An antibody Fv against Aphanomyces Aste57867_16043

One glutamate stands out at this site on the Aphanomyces protein Aste57867_16043: it projects from a helix and accepts hydrogen bonds from a stretch of the starting antibody's light-chain backbone. Every structure and binding outcome here comes from computation, not experiment.

Target sequence: MLYREAAALVEDAAAYESRGEYERAAETFILAASGLESATDSEPDPKIQQLLRIKAREVESWGVNLYAWLEQGQPGTVPVRRAGSVLVVAETH

Starting design: VH: EVQLQQSGPELVKPGASVKISCKASGYEFTSYRMNWMKQSPEKSLEWIGEIHPSDGVTTDNQKFKAKATLTVDKSSSTAYMQLKSLTSEDSAVYYCARGRGLYWGQGTSVTVSS VL: DIVLTQSPASLAVSLGQRATISCRASESLRLVTINFLQWYQQKPGQPPKVLIYAASNPSSGVPARFSGSGSGTDFSLNIHPVEEDDIAMYFCQQLVGTKRTFGGGTKLEIK

A model of the two together, with the target as the first chain:
């Protein structure tokens, strides 16, 4: 999957989340994370490859945290997505 | 508190159709997809398909595409599965399950008598 | 389709001993760092109940004697010590592909 396609899926997932479509958001975040991981296959710069892997893990955790919250019956409030300590520079490609 | 209540057992003749209901309560019906599974007498489980209650969009297992039709009624928080052209191979227990399977209905036994 | 092969199909274990059930996938169930495999318990006359999600995480209220392990294509459910209440069918399920698939099931009995 190309980086731009994966980034678009992240935006789609955020839109689902903002509308309260949390299961769709979780699934779309997981798909986006897989796409970000696969985008390393076409990235020649090892620094950018590592930033993509960090972002992929972050996006995966967003999907997994939503699923865990959903599977527990939505206790309390929806999990807050935390931006990582390193912003993914690839979003500016 | 979350419950999926399925319709009762069905005893039907070959060639008939049956419509199984799955009434959801204790949660926001449109927040989770509804899955349907078939459990054969040998206990094997097969995924039939899923439906999003928010817009009625389905994803079907190709094996069951001609056999099963999935629908929802948002006003009654009820999912439906219609099985058509029944044969003895369709005799099974059918389950609805919410999302990734935390909650399952109690099952609906379908027996196709020859 | 992702094929899940469970073994054994049937297992008889003495009370207090260890039961180990294997699930092997035809494709990796790991997307990035998480393995999308679930374990279910189905007691006679009841629907399946999730025991383990994401390969190794116990579902709420699941006794500590149930544990899951494995990664990629090879996974195990471990029950130790086995209790009489554990007589059931056990299934693995993958949640990676768009088409959900289940293992063939393992029947656990007490010797």
């Amino acid at each position: 999957m190309l980086y731009r396609e994966a980034a678009a899926l992240v935006e789609d997932a955020a839109a689902y989340e903002s509308r309260g479509e949390y299961e769709r958001a979780a699934e779309t975040f997981i798909l986006a994370a897989s796409g970000l991981e696969s985008a390393t296959d076409s990235e020649p710069d090892p620094k950018i490859q590592q930033l993509l892997r960090i972002k992929a893990r972050e996006v995966e955790s967003w999907g997994v945290n939503l699923y865990a919250w959903l599977e527990q019956g939505q206790p309390g409030t929806v999990p807050v997505r935390r931006a990582g300590s390193v912003l993914v520079v690839a979003e500016t490609h | 508190e979350v419950q999926l209540q399925q319709s009762g057992p069905e005893l039907v003749k070959p060639g008939a159709s049956v419509k199984i209901s799955c009434k959801a309560s204790g949660y926001e019906f449109t927040s989770y997809r509804m899955n349907w599974m078939k459990q054969s007498p040998e206990k094997s489980l097969e995924w039939i398909g899923e439906i999003h209650p928010s817009d009625g969009v389905t994803t079907d297992n190709q094996k069951f595409k001609a056999k099963a039709t999935l629908t929802v009624d948002k006003s009654s928080s009820t999912a439906y599965m219609q099985l058509k052209s029944l044969t003895s191979e369709d005799s099974a227990v059918y389950y609805c399950a919410r999302g990734r399977g935390l909650y399952w209905g109690q099952g609906t036994s379908v027996t196709v008598s020859s | 389709d992702i094929v899940l092969t469970q073994s054994p199909a049937s297992l008889a274990v003495s009370l207090g001993q260890r039961a180990t059930i294997s699930c092997r996938a035809s494709e990796s169930l790991r997307l990035v760092t998480i393995n999308f495999l679930q374990w279910y318990q189905q007691k006679p006359g009841q629907p399946p109940k999730v025991l383990i999600y994401a390969a190794s995480n116990p579902s709420s209220g699941v006794p500590a004697r149930f544990s899951g392990s494995g990664s990629g294509t090879d996974f195990s459910l471990n029950i130790h010590p086995v209790e009489e209440d554990d007589i059931a069918m056990y299934f693995c399920q993958q949640l990676v592909g768009t088409k959900r698939t289940f293992g063939g099931g393992t029947k656990l009995e007490i010797k």

Binder residues carry H: for the heavy chain or L: for the light chain, and target residues have no prefix. Numbering is sequential along each chain.

That glutamate is E60, and its partners are L:V32, L:T33 and L:I34 in CDR-L1. On the heavy side, CDR-H1 and CDR-H2 meet the charged residues E23, R24 and E27, while H:Y32 and CDR-H3 lie against Y67, L70 and E71. Each design adds one mutation to the running best, which is at first the starting design.

True or false: compared with the running best, H:S31I changes predicted binding very little? True. Serine at this CDR-H1 position only grazes G20, E23 and Q74, and isoleucine is just as loosely placed beside E23, L70 and Q74. The added hydrocarbon seems to find nowhere to settle, and the serine stays.

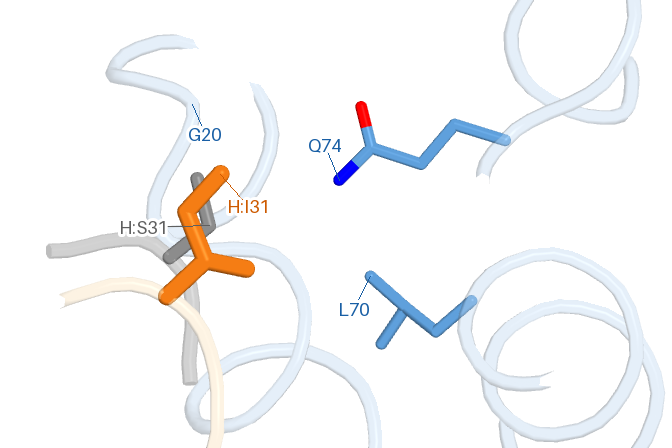
H:S31I is shown with the old side chain in gray, the new one in orange, and target residues G20, L70 and Q74 in blue. Here and below, any dashes link polar atoms that lie close in one sampled model; the text goes by what most predictions agree on, which may be fewer bonds.

Does H:L102N raise predicted binding? It doesn't; binding is flat. The CDR-H3 leucine rests against E71. Asparagine keeps that contact and adds a hydrogen bond to it, while L:I34 loses its packing against V64. A new hydrogen bond may only repay the cost of displacing water, and the mutation is not kept.

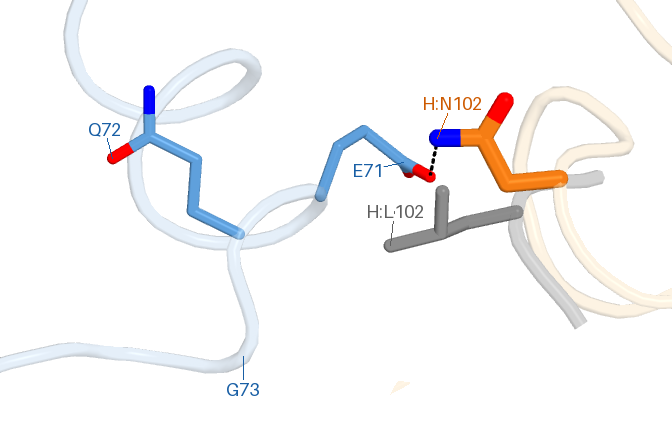
H:L102N is shown with target residues E71, Q72 and G73.

Is it true that H:R100G would impair modelled recognition of the target? True, and severely. This CDR-H3 arginine lies against Y67, and its backbone hydrogen-bonds to E71. With glycine, no reliable bound arrangement emerges, so there are no new contacts to inspect. Losing the side chain plausibly removes support from Y67 and loosens the loop. The arginine stays.

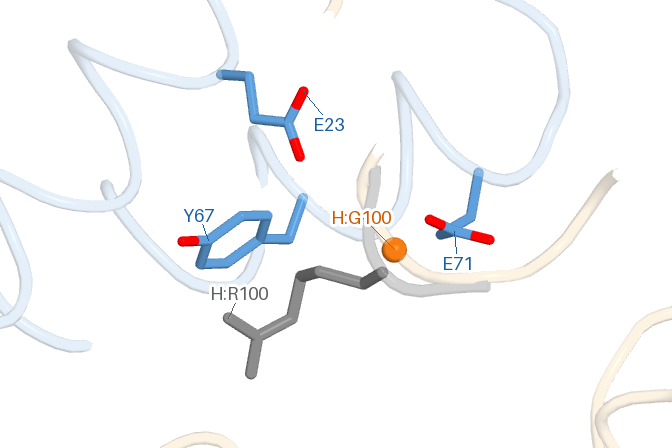
H:R100G is shown with target residues E23, Y67 and E71.

True or false: H:H52N makes little difference to computed binding? True. The CDR-H2 histidine leans on R24, whereas asparagine makes no lasting contact with the target. This suggests that the histidine's packing is worth little, and the running best is unchanged.

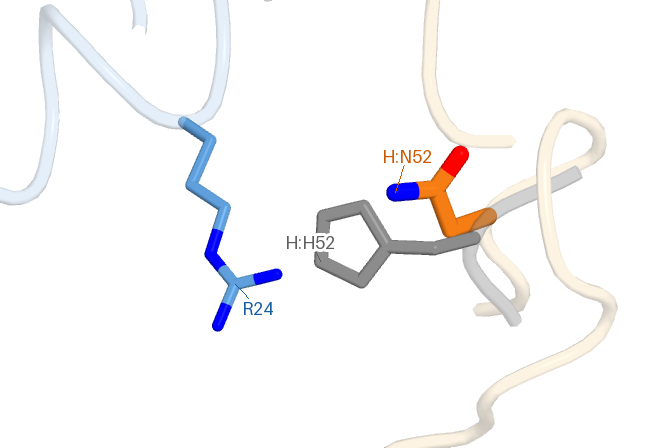
H:H52N is shown with target residue R24.

Can L:L31Y be expected to raise binding? No; it lowers predicted binding sharply. Leucine in CDR-L1 sits against I30, a natural pairing of aliphatic side chains. The tyrosine design cannot be placed on the target with confidence. Perhaps the larger ring disturbs the loop that holds E60, though no contacts are available to confirm it. Leucine is retained.

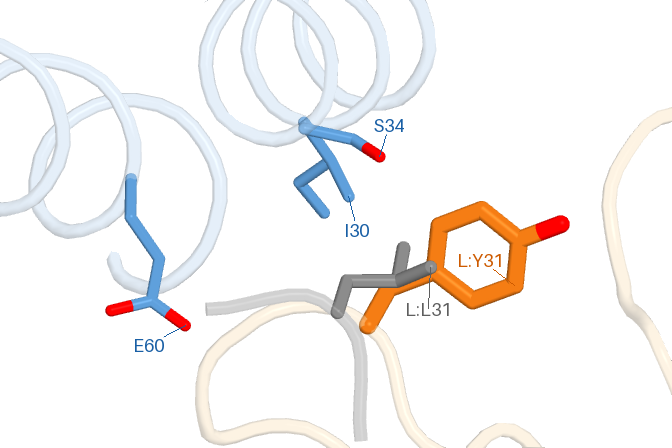
L:L31Y is shown with target residues I30, S34 and E60.

Would H:R100S impair predicted recognition? Yes, by a large margin. Where arginine engages Y67 and E71, serine leaves the whole bound arrangement uncertain. Serine lacks glycine's unusual flexibility, so the two results together point to the loss of the long, positive side chain as the likelier cause. The starting design remains the running best.

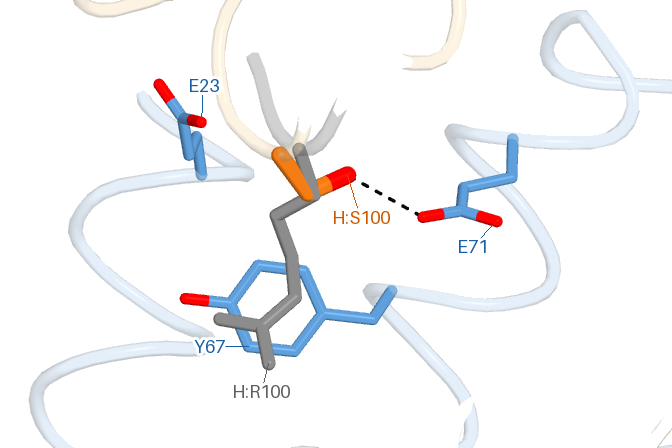
H:R100S is shown with target residues E23, Y67 and E71.

True or false: H:H52Y leaves predicted binding much as it is? False; binding improves. Tyrosine packs against R24 as histidine does, and also hydrogen-bonds to E27. Nearby, H:S31 gains hydrogen bonds to Q74 and the E23 backbone, and H:S54 bonds to E21, although L:V32 loses its contact with E37. The reach of the tyrosine hydroxyl probably helps seat both heavy-chain loops. H:H52Y is carried forward.

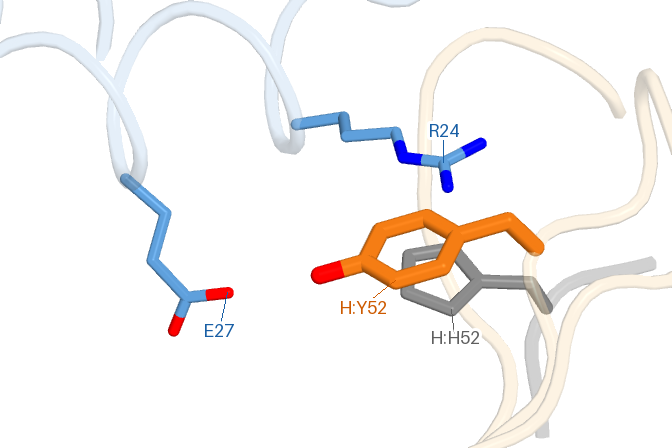
H:H52Y is shown with target residues R24 and E27.

Does H:Y52V raise computed binding? It doesn't; it lowers it greatly. Short, branched valine hardly reaches R24 and has no hydroxyl for E27. The H:R33 salt bridge to E23, the H:S31 bond to Q74 and the packing of H:S54 against E21 also go. Contacts gained by H:Y32, L:L31 and L:V32 apparently cannot compensate, and tyrosine stays.

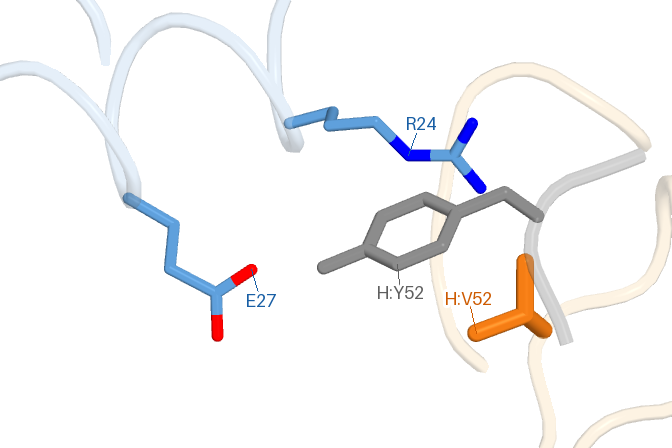
H:Y52V is shown with target residues R24 and E27.

Is it true that H:T30I would impair modelled recognition? Not true; recognition would improve. Threonine at this CDR-H1 position skims the loop residues G20 and E21, and isoleucine brushes these and R19. Such faint contacts do not explain the gain. H:T30I joins H:H52Y in the running best.

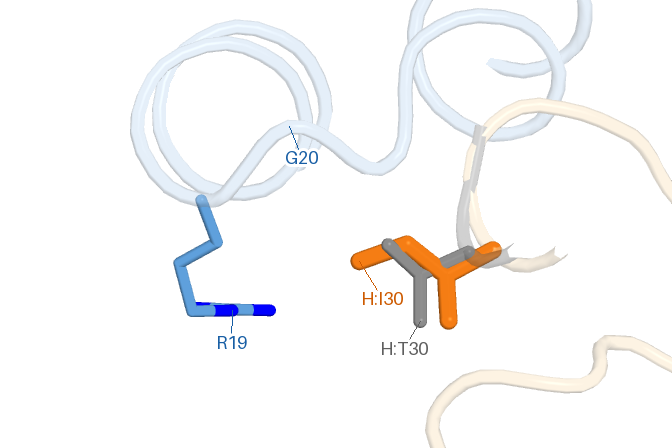
H:T30I is shown with target residues R19 and G20.

True or false: compared with the running best, H:R33N changes predicted binding very little? False; binding improves. The CDR-H1 arginine forms salt bridges with E23 and E27 and a hydrogen bond to Y67. Asparagine gives these up, keeps the packing and backbone hydrogen bond to E23, and hydrogen-bonds to E27. The H:Y52 bond to E27, missing from the preceding model, returns, although H:E50 now sits close to the like charges of E23 and E27. A compact amide may simply fit here better than arginine, despite the latter's complementary charge. H:R33N is carried forward.

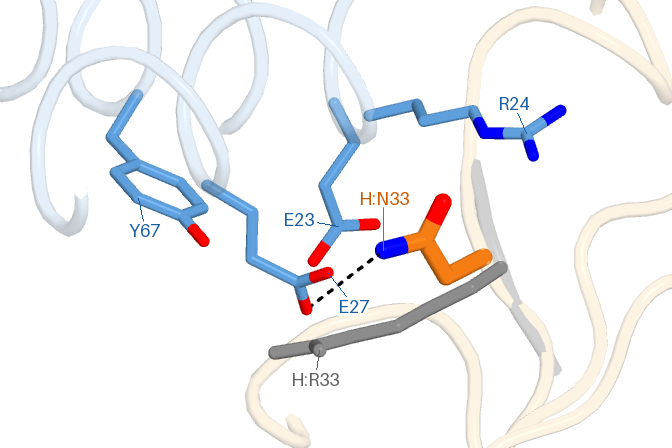
H:R33N is shown with target residues E23, R24, E27 and Y67.

Does H:D55F strengthen predicted binding? It doesn't; it weakens it. The CDR-H2 aspartate makes a salt bridge with R24, while phenylalanine only glances off R19 and E21. Neighbouring H:S54 also loses its hydrogen bonds to E21 and R24. The ring appears to break up a polar network without burying itself in return, so aspartate is retained.

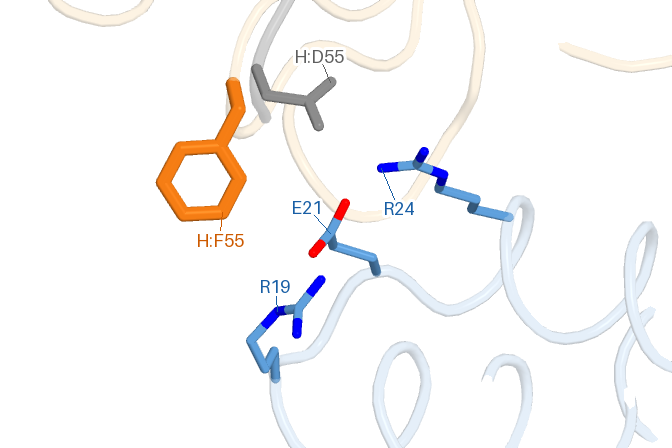
H:D55F is shown with target residues R19, E21 and R24.

Would H:L102N, made on the present running best, impair computed recognition? No; recognition stays steady. Asparagine again preserves leucine's contact with E71 and adds a hydrogen bond, and this time L:L31 gains packing against I30. The extra bond brings no clear benefit in either background, and leucine stays.

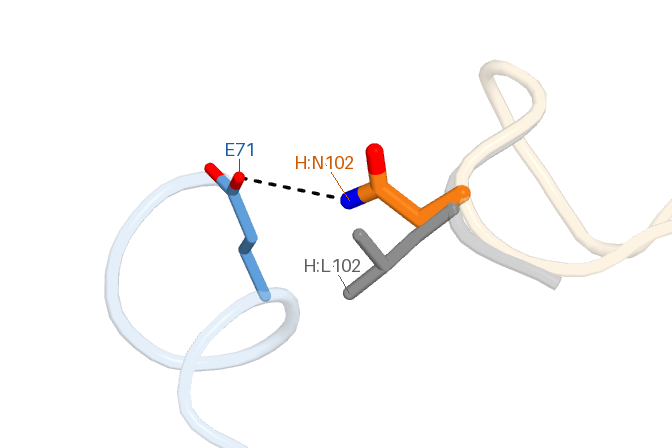
H:L102N is shown with target residue E71.

True or false: H:E50Q has little effect on predicted binding? True. Glutamate in CDR-H2 lies near the acidic E23 and E27, and glutamine replaces that like-charge pairing with a hydrogen bond to E27. L:T98 also comes to rest against E27, but the light chain's L:R100 loses its salt bridge to that residue. The gains and the loss may cancel, and the mutation is not adopted.

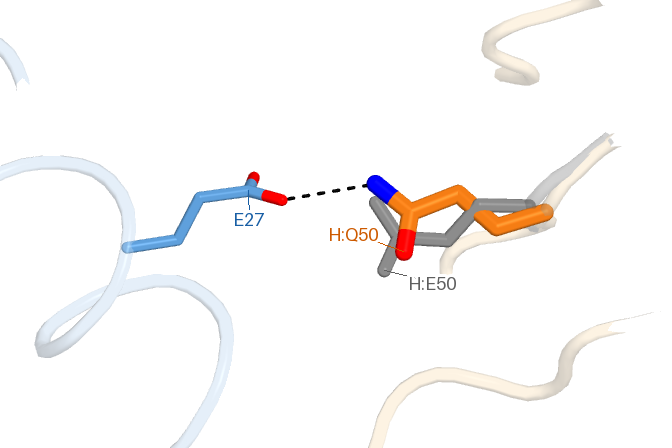
H:E50Q is shown with target residue E27.

Does H:N33S raise modelled binding? It doesn't; it lowers it. Serine keeps the backbone hydrogen bond to E23 and bonds to it through its hydroxyl too, but lacks asparagine's packing against E23 and its link to E27. Elsewhere, the H:R100 backbone gains a bond to E23 and L:V32 slips off E37. Serine is probably too short to span E23 and E27, and asparagine stays.

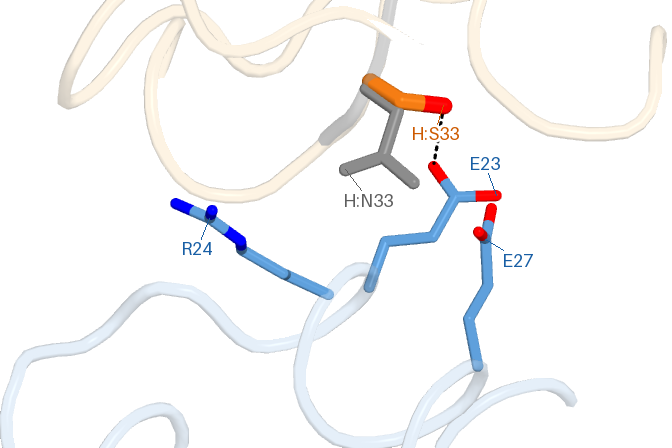
H:N33S is shown with target residues E23, R24 and E27.

Is it true that H:Y32I would impair predicted recognition? True, recognition would suffer. This CDR-H1 tyrosine both packs against L70 and hydrogen-bonds to its backbone, whereas isoleucine can only pack. H:S31 also loses its bond to Q74 while gaining a backbone bond with Y22. Hydrophobic contact alone seems insufficient here, so tyrosine is retained.

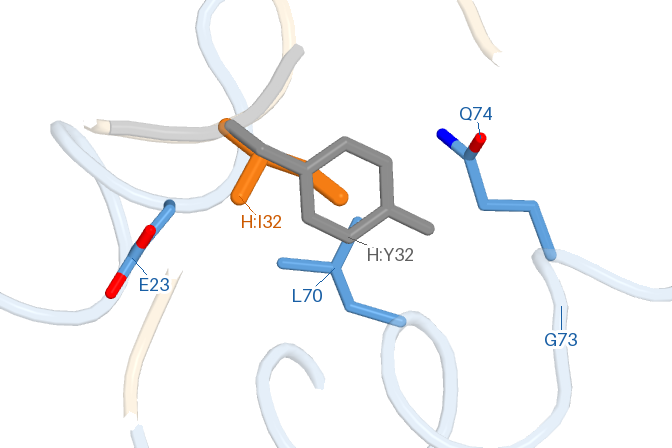
H:Y32I is shown with target residues E23, L70, G73 and Q74.

True or false: H:L102S changes computed binding very little? True. Serine scarcely reaches E71, on which leucine rests, while H:S31 gains a hydrogen bond to the G20 backbone and L:L31 settles against I30. Since leucine, asparagine and serine fare alike, this side chain probably contributes little. The running best is unchanged.

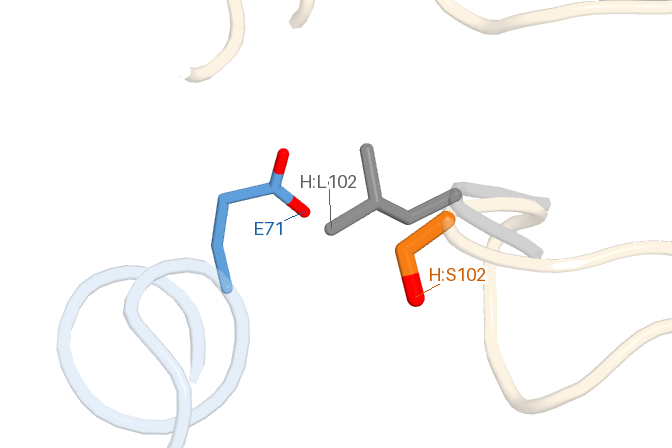
H:L102S is shown with target residue E71.

Which design is best overall? It is the one combining H:T30I, H:R33N and H:H52Y with the original light chain. It is predicted to bind far better than the starting design, and its interface is modelled with confidence.

Final design: VH: EVQLQQSGPELVKPGASVKISCKASGYEFISYNMNWMKQSPEKSLEWIGEIYPSDGVTTDNQKFKAKATLTVDKSSSTAYMQLKSLTSEDSAVYYCARGRGLYWGQGTSVTVSS VL: DIVLTQSPASLAVSLGQRATISCRASESLRLVTINFLQWYQQKPGQPPKVLIYAASNPSSGVPARFSGSGSGTDFSLNIHPVEEDDIAMYFCQQLVGTKRTFGGGTKLEIK

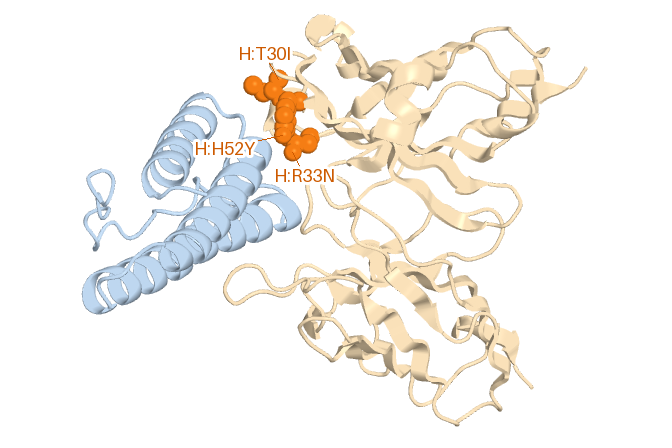
The whole final complex is shown with the target in pale blue, the binder in pale orange, and the side chains that differ from the start as orange spheres.

What does this target want from a binder? Around E23, R24 and E27, the predictions favor polar side chains of suitable length. H:Y52 lies against R24 and reaches E27, H:N33 spans E23 and E27, and acidic H:D55 pairs with R24 beside the hydrogen-bonding H:S54. At the rim they favor H:I30 over threonine, for reasons the contacts leave open.

Along Y67, L70 and E71, they favor keeping H:Y32, with both ring and hydroxyl, and the long, positive H:R100, which in the final model rests on Y67 and forms a salt bridge with E71. In the light chain they favor leucine over tyrosine at L:31. The backbone of L:V32, L:T33 and L:I34 still holds E60, though no design tests those positions.

The predictions argue against glycine or serine at H:100, valine at H:52 and tyrosine at L:31 most strongly, and also against serine at H:33, isoleucine at H:32 and phenylalanine at H:55. The substitutions tried at H:31, H:50 and H:102 make little difference. Acidic as this site is, an opposite charge or an extra hydrogen bond does not by itself ensure better predicted binding.